The target was acylphosphatase: MDRAVRIIIHGRVQGVGFRYHARLKGRELKLRGYVRNLPDGSVEVVVRGPQIRIDAFLVFCRRGSPVARVERVEVRELRPGEADGLQGFEIRH

The starting nanobody, numbered sequentially rather than by an antibody scheme, was: QVQLVETGGGLVQPGGSLRLSCTASGFTFNILAMTWYRQAPGKQRELVAVIIIEYGSTNYTDSVRGRFTISRDNTKNMVYLQMNSLKPEDTAVYYCNVDAGFSWGQGTQVTVSS

The two are predicted to dock like this:
Amino acid sequence: MDRAVRIIIHGRVQGVGFRYHARLKGRELKLRGYVRNLPDGSVEVVVRGPQIRIDAFLVFCRRGSPVARVERVEVRELRPGEADGLQGFEIRH
Amino acid sequence: QVQLVETGGGLVQPGGSLRLSCTASGFTFNILAMTWYRQAPGKQRELVAVIIIEYGSTNYTDSVRGRFTISRDNTKNMVYLQMNSLKPEDTAVYYCNVDAGFSWGQGTQVTVSS
């Protein structure tokens, strides 16, 4: 069954290609969702799909893009319906 | 530069077991999760197993659940894939990864046939 999670990535994660690589990884893993920068300097991802693919996406989140410096990753499971309507995996602004 | 070396592949009969090893080096970030992928001839590379060390969790694709076990040596940058009850469908080159697919090793061949 599909799961949905909200991920908040803290560190030096904006302006370092994080969202670009997150979109590539999410599409590679055939996950639905989005990635966006938050005003506090962190990055938010909402992602839906099979748990093992979400786990593989979390590998990316802990690594970050090549020049990123990920310090902390927070994960919260979303309730049914909180990630409805997601198609593809896109950068949101 | 990240370097990945997979070992432990070989030829086995159906029902047999193999233990794959992965050594990772040449990186400047903390490794907190590791994956195993496999690629059979003519097919795309597919996800097999994930270990997320920070959360203490493992997960597997359905076709290997209950037969394969991913684990890590906490004292070394090594990860293992114990493969039991092997089937011909498990025949593939197996790859580990620590950097979300930015770097790949040569892999190790697993062949399951009578």

All structures and effects of sequence changes here were computed by a prediction model, not measured.

With L32E/D99S, the binder's affinity was predicted to hold steady. In CDR1, Leu32 had rested against the target's Arg62, which Glu32 only grazed despite its complementary charge. In CDR3, Ser99 sat more closely against the target's Arg63 than Asp99 had, while binder Phe102 lost contact with target Phe60. These changes may have offset each other. The starting design remained the parent, meaning the best design so far and the basis for the next mutant.

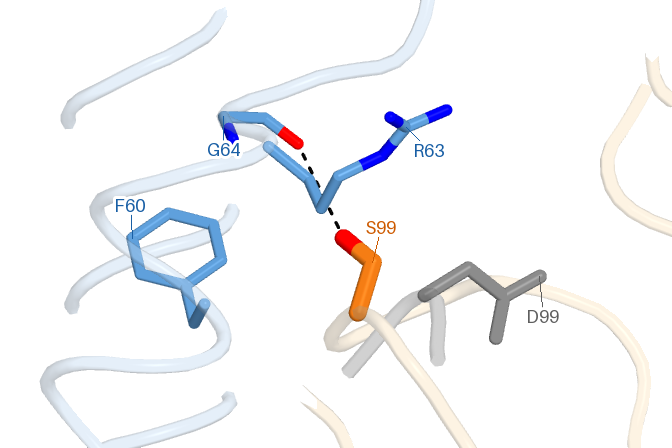
D99S beside target Phe60, Arg63 and Gly64, with the old side chain gray, the new one orange and target residues blue. Only one of the repeated predictions is pictured each time, with dashes for its possible hydrogen bonds; only those that persist from model to model count as bonds in the text.

The next mutant carried T35R/Y55I and was predicted to bind far more weakly than the parent. Thr35 in CDR1 had only brushed the target's Val59, as Tyr55 in CDR2 had its Val73, yet the mutant could not be placed reliably. A long, charged arginine may have fitted poorly beside the valine, but the two replacements were not tested separately. Both were dropped.

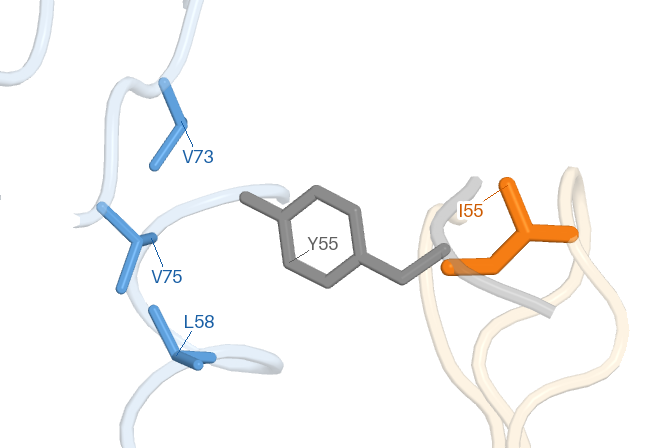
Y55I laid onto the parent's pose, near target Leu58, Val73 and Val75.

Carrying I52L/A100L, the modelled complex appeared more stable than the parent's. In CDR2, the binder's Ile52 had scarcely reached target Asp55, whereas Leu52 lay against the target's Ile52, Asp55 and Ala56. In CDR3, Leu100 kept alanine's backbone hydrogen bond to target Lys25 and exchanged packing on the target's Phe60 for its Lys25, Leu29 and Ala56.

The binder also shifted: its framework Tyr37 gained a hydrogen bond to target Glu28, while its Leu47 left target Ile52, Arg53 and Ala56. The leucines plausibly filled this helical surface better, though neither could be credited alone. This mutant became the parent.

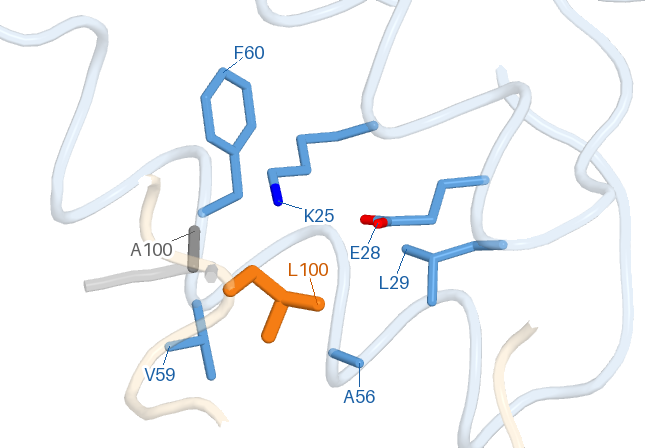
A100L among target Lys25, Glu28, Leu29, Ala56, Val59 and Phe60.

Predicted affinity for the L52W/F102V mutant fell sharply, and no dependable binding mode emerged. Tryptophan may have been too bulky for Leu52's place against the target helix. In CDR3, Phe102 had spanned the target's His21, Lys25, Phe60 and Pro66, a patch that a small valine probably could not cover. The parent was kept.

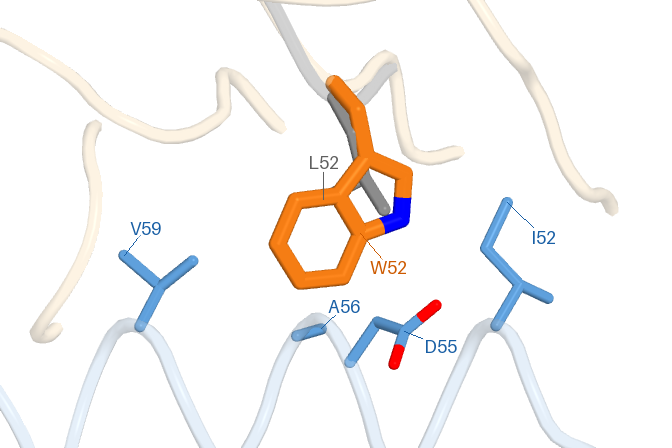
L52W overlaid on the parent's pose, with target Ile52, Asp55, Ala56 and Val59.

A33W/D99W, compared with the parent, was predicted to reduce affinity greatly. Ala33 in CDR1 and Asp99 had both touched the target's Val59, and Asp99 by now also formed a salt bridge with target Arg63. The mutant had no convincing pose, perhaps because two large indole rings crowded the same stretch of helix, and it was discarded.

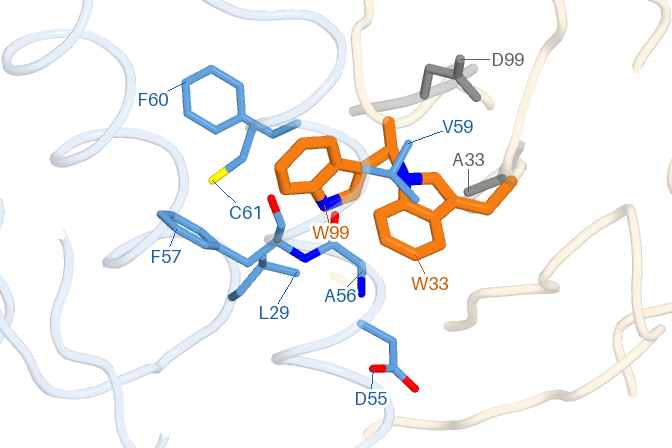
A33W/D99W on the parent's pose, with target residues including Ala56, Val59 and Phe60.

With L32I/L100V, the binder's affinity was expected to fall steeply. Leu32 had contacted target Val59, and Leu100 had reached target Lys25, Leu29 and Ala56. Both replacements stayed hydrophobic but put a branch next to the backbone, which changes reach and preferred conformation. That may have spoiled the fit, although the mutant's placement was too uncertain to tell. Neither was retained.

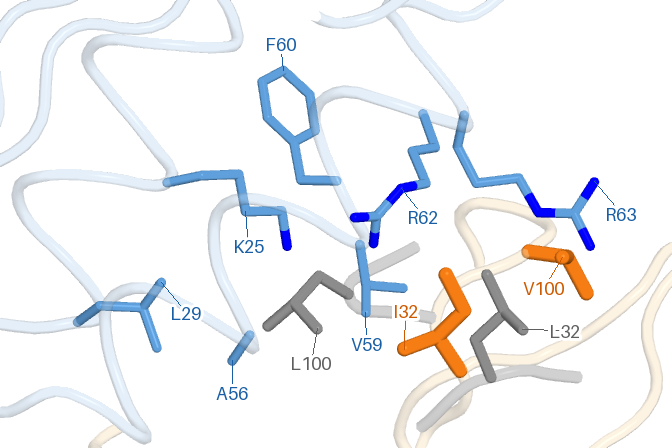
L32I/L100V on the parent's pose, with target residues including Lys25, Leu29, Val59 and Arg62.

A binder carrying S57D/F102V badly underperformed the parent in predicted binding and had no trustworthy pose. Ser57 in CDR2 had touched the target's Ile52, so an aspartate there may have brought negative charge too near target Asp55. F102V had now appeared in two rejected mutants, which cast suspicion on losing the aromatic ring without isolating it as the cause.

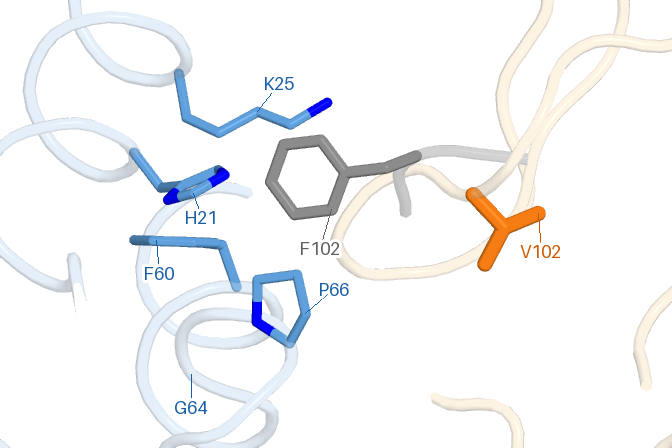
F102V laid onto the parent's pose, beside target His21, Lys25, Phe60 and Pro66.

Carrying L100I/F102L, the computed complex appeared less stable than the parent's. Ile100 gave up leucine's contacts, including the backbone hydrogen bond to target Lys25, and lay against target Arg63 instead. Leu102 made no lasting contact where phenylalanine had covered a broad patch. In the shifted pose, binder Leu47 regained target Ile52 and Arg53, but binder Phe29 lost target Arg63. CDR3 seemed to have lost its hold around the target's Lys25, and the parent stayed.

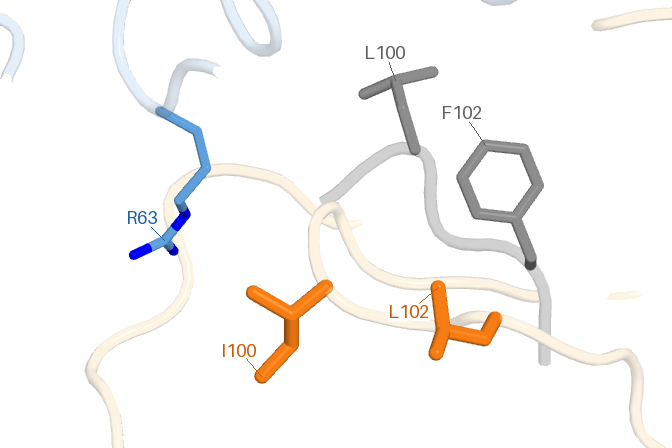
L100I/F102L near target Arg63, with the parent laid onto the mutant's pose.

Predicted affinity for the L52V/D99E mutant dropped a long way, leaving no reliable complex to inspect. Valine shortened the side chain that had met the target's Ile52, Asp55 and Ala56. Glutamate kept the charge that had paired with target Arg63 but held it farther from the backbone. Preserving chemical class was apparently not enough, and the pair was rejected.

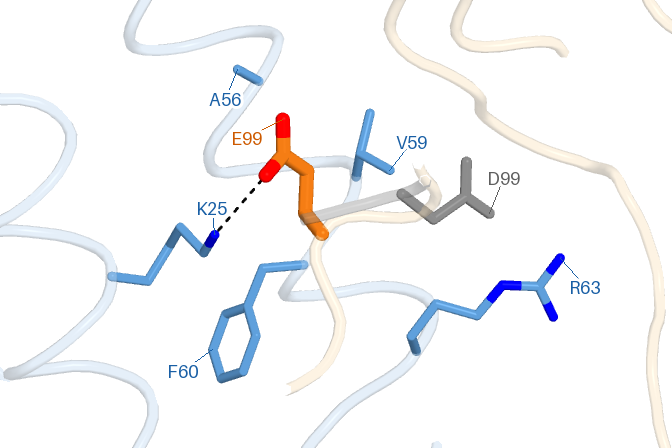
D99E with target Lys25, Ala56, Val59, Phe60 and Arg63.

L52H/G101N was predicted to weaken binding severely relative to the parent. Histidine put a polar ring where Leu52 had packed against the target helix. Gly101 in CDR3 had made a backbone hydrogen bond to target Lys25, possibly using a conformation or a tight space less suited to asparagine. No credible pose was available to check either idea, and neither replacement was kept.

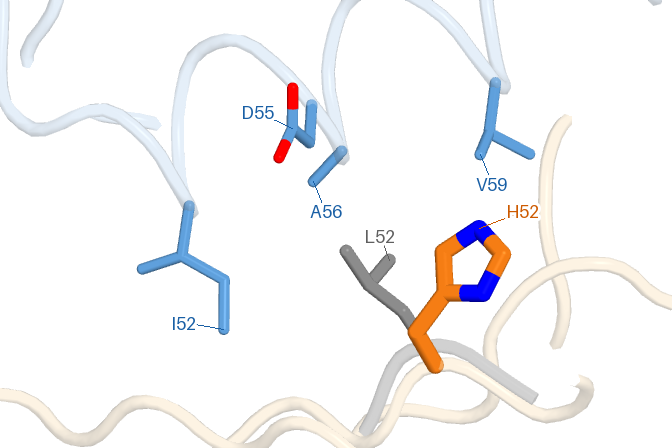
L52H overlaid on the parent's pose, near target Ile52, Asp55, Ala56 and Val59.

With D99T/F102L, the binder was expected to lose much of its affinity, and its position became uncertain. Threonine could not reproduce Asp99's salt bridge to target Arg63, and leucine lacked the flat ring that Phe102 had set against target His21 and Phe60. Either loss could have loosened CDR3. The parent was unchanged.

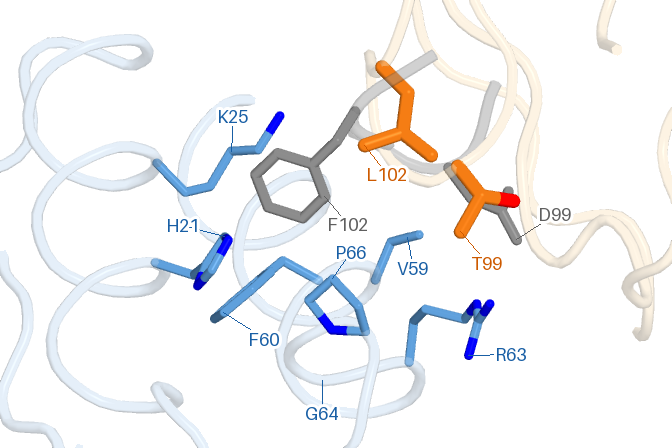
D99T/F102L with target residues including His21, Lys25, Phe60 and Arg63.

The N30A/V50W mutant fell far short of the parent in predicted binding and was set aside without a clear pose. Asn30 in CDR1 had made a backbone hydrogen bond to target Arg63, which alanine could in principle retain. Val50 in CDR2 had only skimmed target Ala56, but a light contact need not mean spare room, and tryptophan may have collided with the helix.

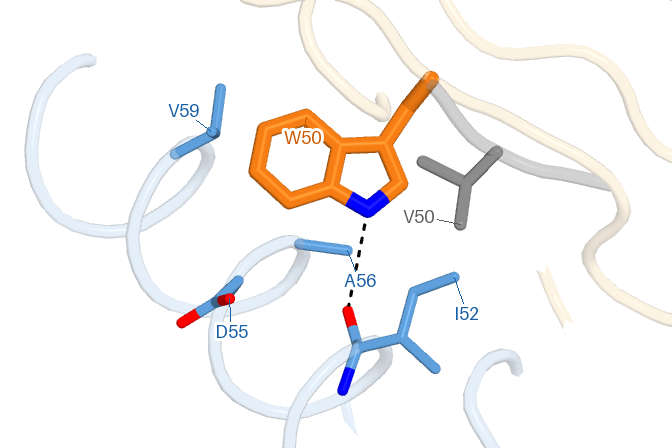
V50W beside target Ile52, Asp55, Ala56 and Val59.

Carrying L52P/N59K, the modelled complex appeared far less stable, with no settled arrangement. The binder's Leu52 and Asn59, both in CDR2, had leaned on the target's Ile52. Proline could have distorted the backbone as well as removing packing, while lysine may have been repelled by target Arg53. Neither went forward.

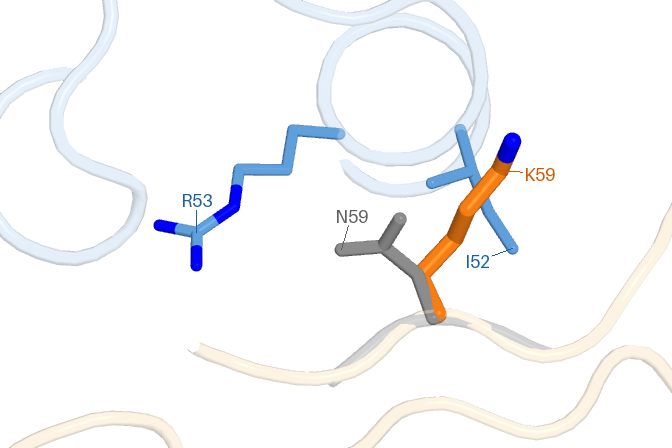
N59K laid onto the parent's pose, next to target Ile52 and Arg53.

Predicted affinity for the Y55R/S57K mutant went up. Direct contacts did not explain this: neither Tyr55 nor Arg55 touched the target consistently, and Lys57 lost serine's contact with target Ile52. Elsewhere, binder Leu32 picked up target Arg63 and binder Leu47 picked up target Leu29 and Ile52, while the binder's Leu52 and Phe102 lost target Ile52 and Pro66, respectively. Both CDR2 replacements passed into the new parent.

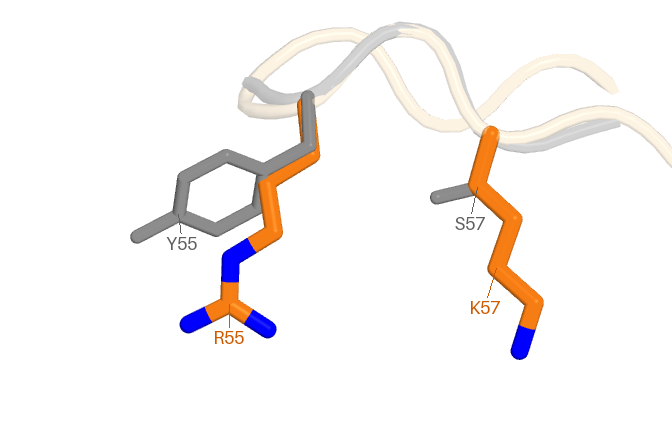
Y55R/S57K with the previous parent laid onto the mutant's pose and no target residue close enough to draw.

L52S/D99M, compared with this parent, was predicted to cut affinity heavily. Leu52 by then only grazed target Val59, so its contacts offered little explanation. Asp99 still lay against target Val59 and Arg63, and methionine removed its charge pairing with the arginine, perhaps without compensation. The mutant could not be positioned with confidence and was dropped.

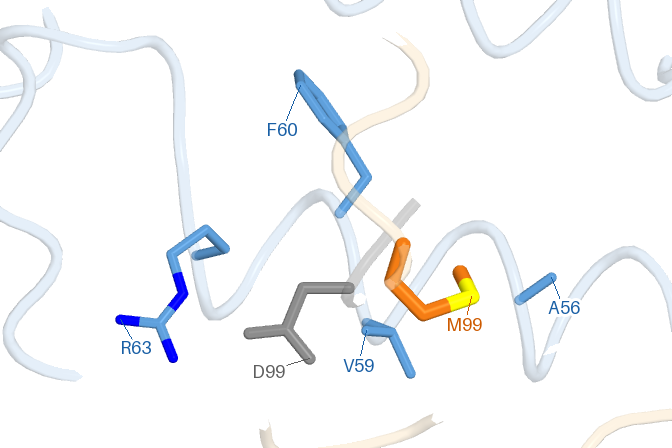
D99M on the parent's pose, with target Ala56, Val59, Phe60 and Arg63.

With N30S/A33P, the binder's computed affinity fell markedly. Ser30 lost Asn30's backbone hydrogen bond to target Arg63, although Pro33 kept alanine's contact with target Val59 and added target Arg62. The binder shifted, its Leu32 leaving target Arg63 and its Tyr37 switching hydrogen bonds from target Glu28 to Lys25. A reshaped CDR1 may have cost more than the added packing returned, and the parent stood.

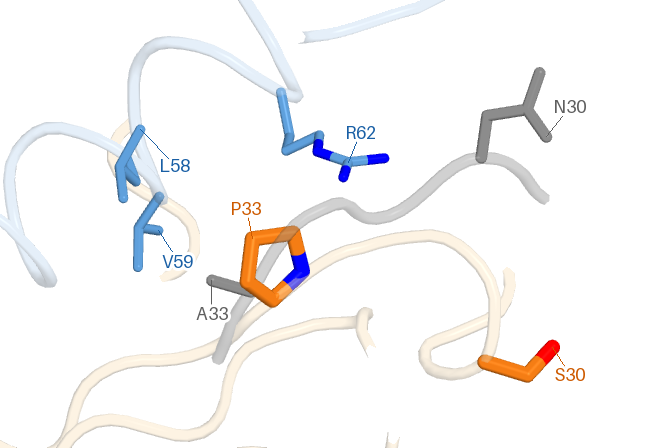
N30S/A33P near target Leu58, Val59 and Arg62, with the parent laid onto the mutant's pose.

A binder carrying V50T/L100Q trailed the parent by a wide margin in predicted binding. Val50 had rested on target Ile52, and Leu100 had nestled among target Lys25, Leu29, Ala56, Val59 and Phe60. Both replacements brought polar groups to largely nonpolar surfaces, probably shedding water without gaining good hydrogen bonds. No reliable pose resulted, and both were discarded.

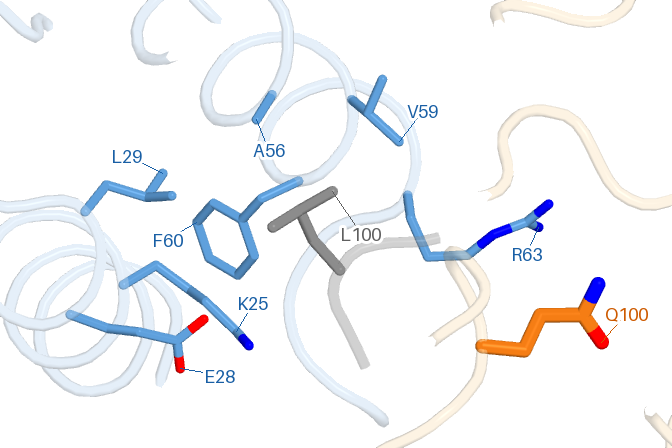
L100Q on the parent's pose, with target residues including Lys25, Leu29, Val59 and Phe60.

Carrying D99F/L100A, the modelled complex appeared more stable than the parent's. Phe99 gave up the salt bridge but still packed against target Arg63, as aromatic rings often do with arginine. It also took over the backbone hydrogen bond to target Lys25 from position 100, where the restored alanine sat against target His21, Lys25 and Phe60.

The pose moved, bringing binder Val50 onto target Asp55 and switching binder Tyr37 from target Glu28 to Lys25, while binder Asn30 lost its hydrogen bond. Similar shifts had accompanied N30S/A33P, so they could hardly explain the gain alone. The large and small residues may have worked together to reseat CDR3. This mutant became the parent.

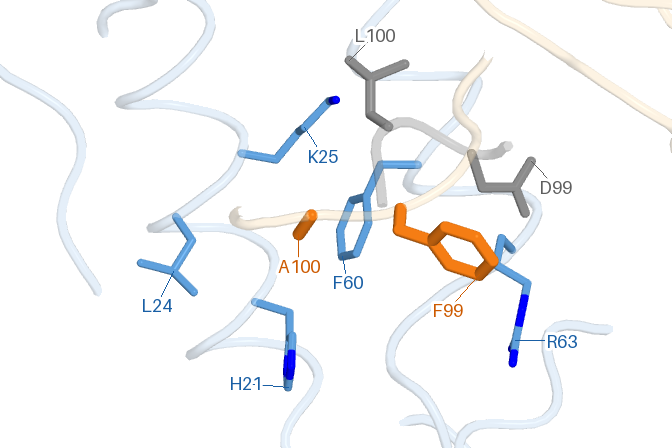
D99F/L100A with target His21, Leu24, Lys25, Phe60 and Arg63, and the previous parent laid onto the mutant's pose.

Predicted affinity for the V50Y/R55N mutant went down sharply, and its placement was unreliable. Val50 had fitted against target Asp55 and Ala56, where tyrosine was possibly too large. Arg55 had come to rest on target Val75, which a shorter asparagine might not reach. Neither replacement was kept.

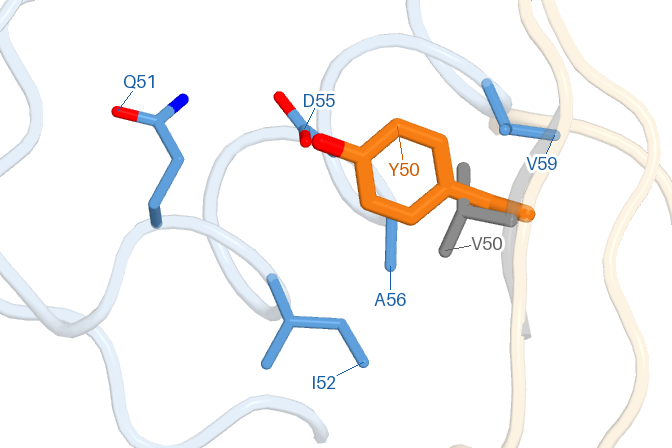
V50Y laid onto the parent's pose, near target Gln51, Ile52, Asp55, Ala56 and Val59.

The best design overall carried I52L/Y55R/S57K/D99F, with position 100 back at alanine, and was predicted to bind far better than the start, with a confidently modelled interface: QVQLVETGGGLVQPGGSLRLSCTASGFTFNILAMTWYRQAPGKQRELVAVILIERGKTNYTDSVRGRFTISRDNTKNMVYLQMNSLKPEDTAVYYCNVFAGFSWGQGTQVTVSS

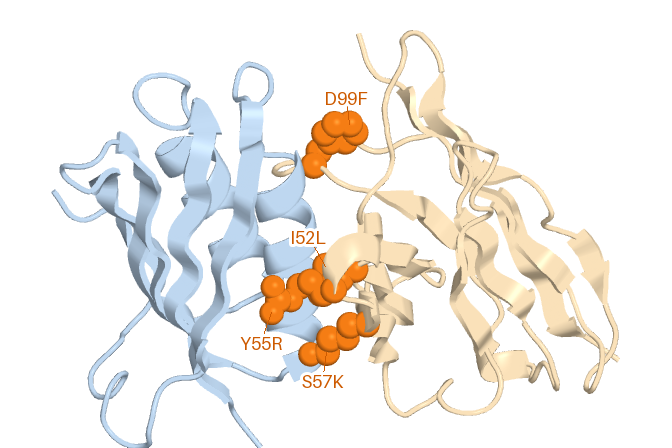
The whole final complex, with the target pale blue, the binder pale orange and side chains that differ from the start as orange spheres.

The predictions favored compact nonpolar side chains along the target helix running from Ile52 to Arg63, supplied by the binder's Ala33, Leu47, Val50, Leu52 and Val98, with its Phe29 and Leu32 against target Arg63 and Arg62. Around these they favored complementary polar groups: binder Glu54 paired with target Arg62, while binder Lys57 ended up in a salt bridge, and Asn59 in a hydrogen bond, with target Asp55. In CDR3, the preferred combination was an aromatic Phe99 on target Arg63 beside a small Ala100 on target Phe60, with target Lys25 held by the loop's backbone and binder Tyr37.

Because replacements came in pairs, the things to avoid were less certain. The predictions disfavored mutants with bulky rings at binder positions 33 or 50, proline at 33 or 52, anything tried at 52 besides leucine or isoleucine, and polar or beta-branched residues at 100. Every mutant that replaced Phe102 also fared worse, although that residue was not among the final design's main contacts.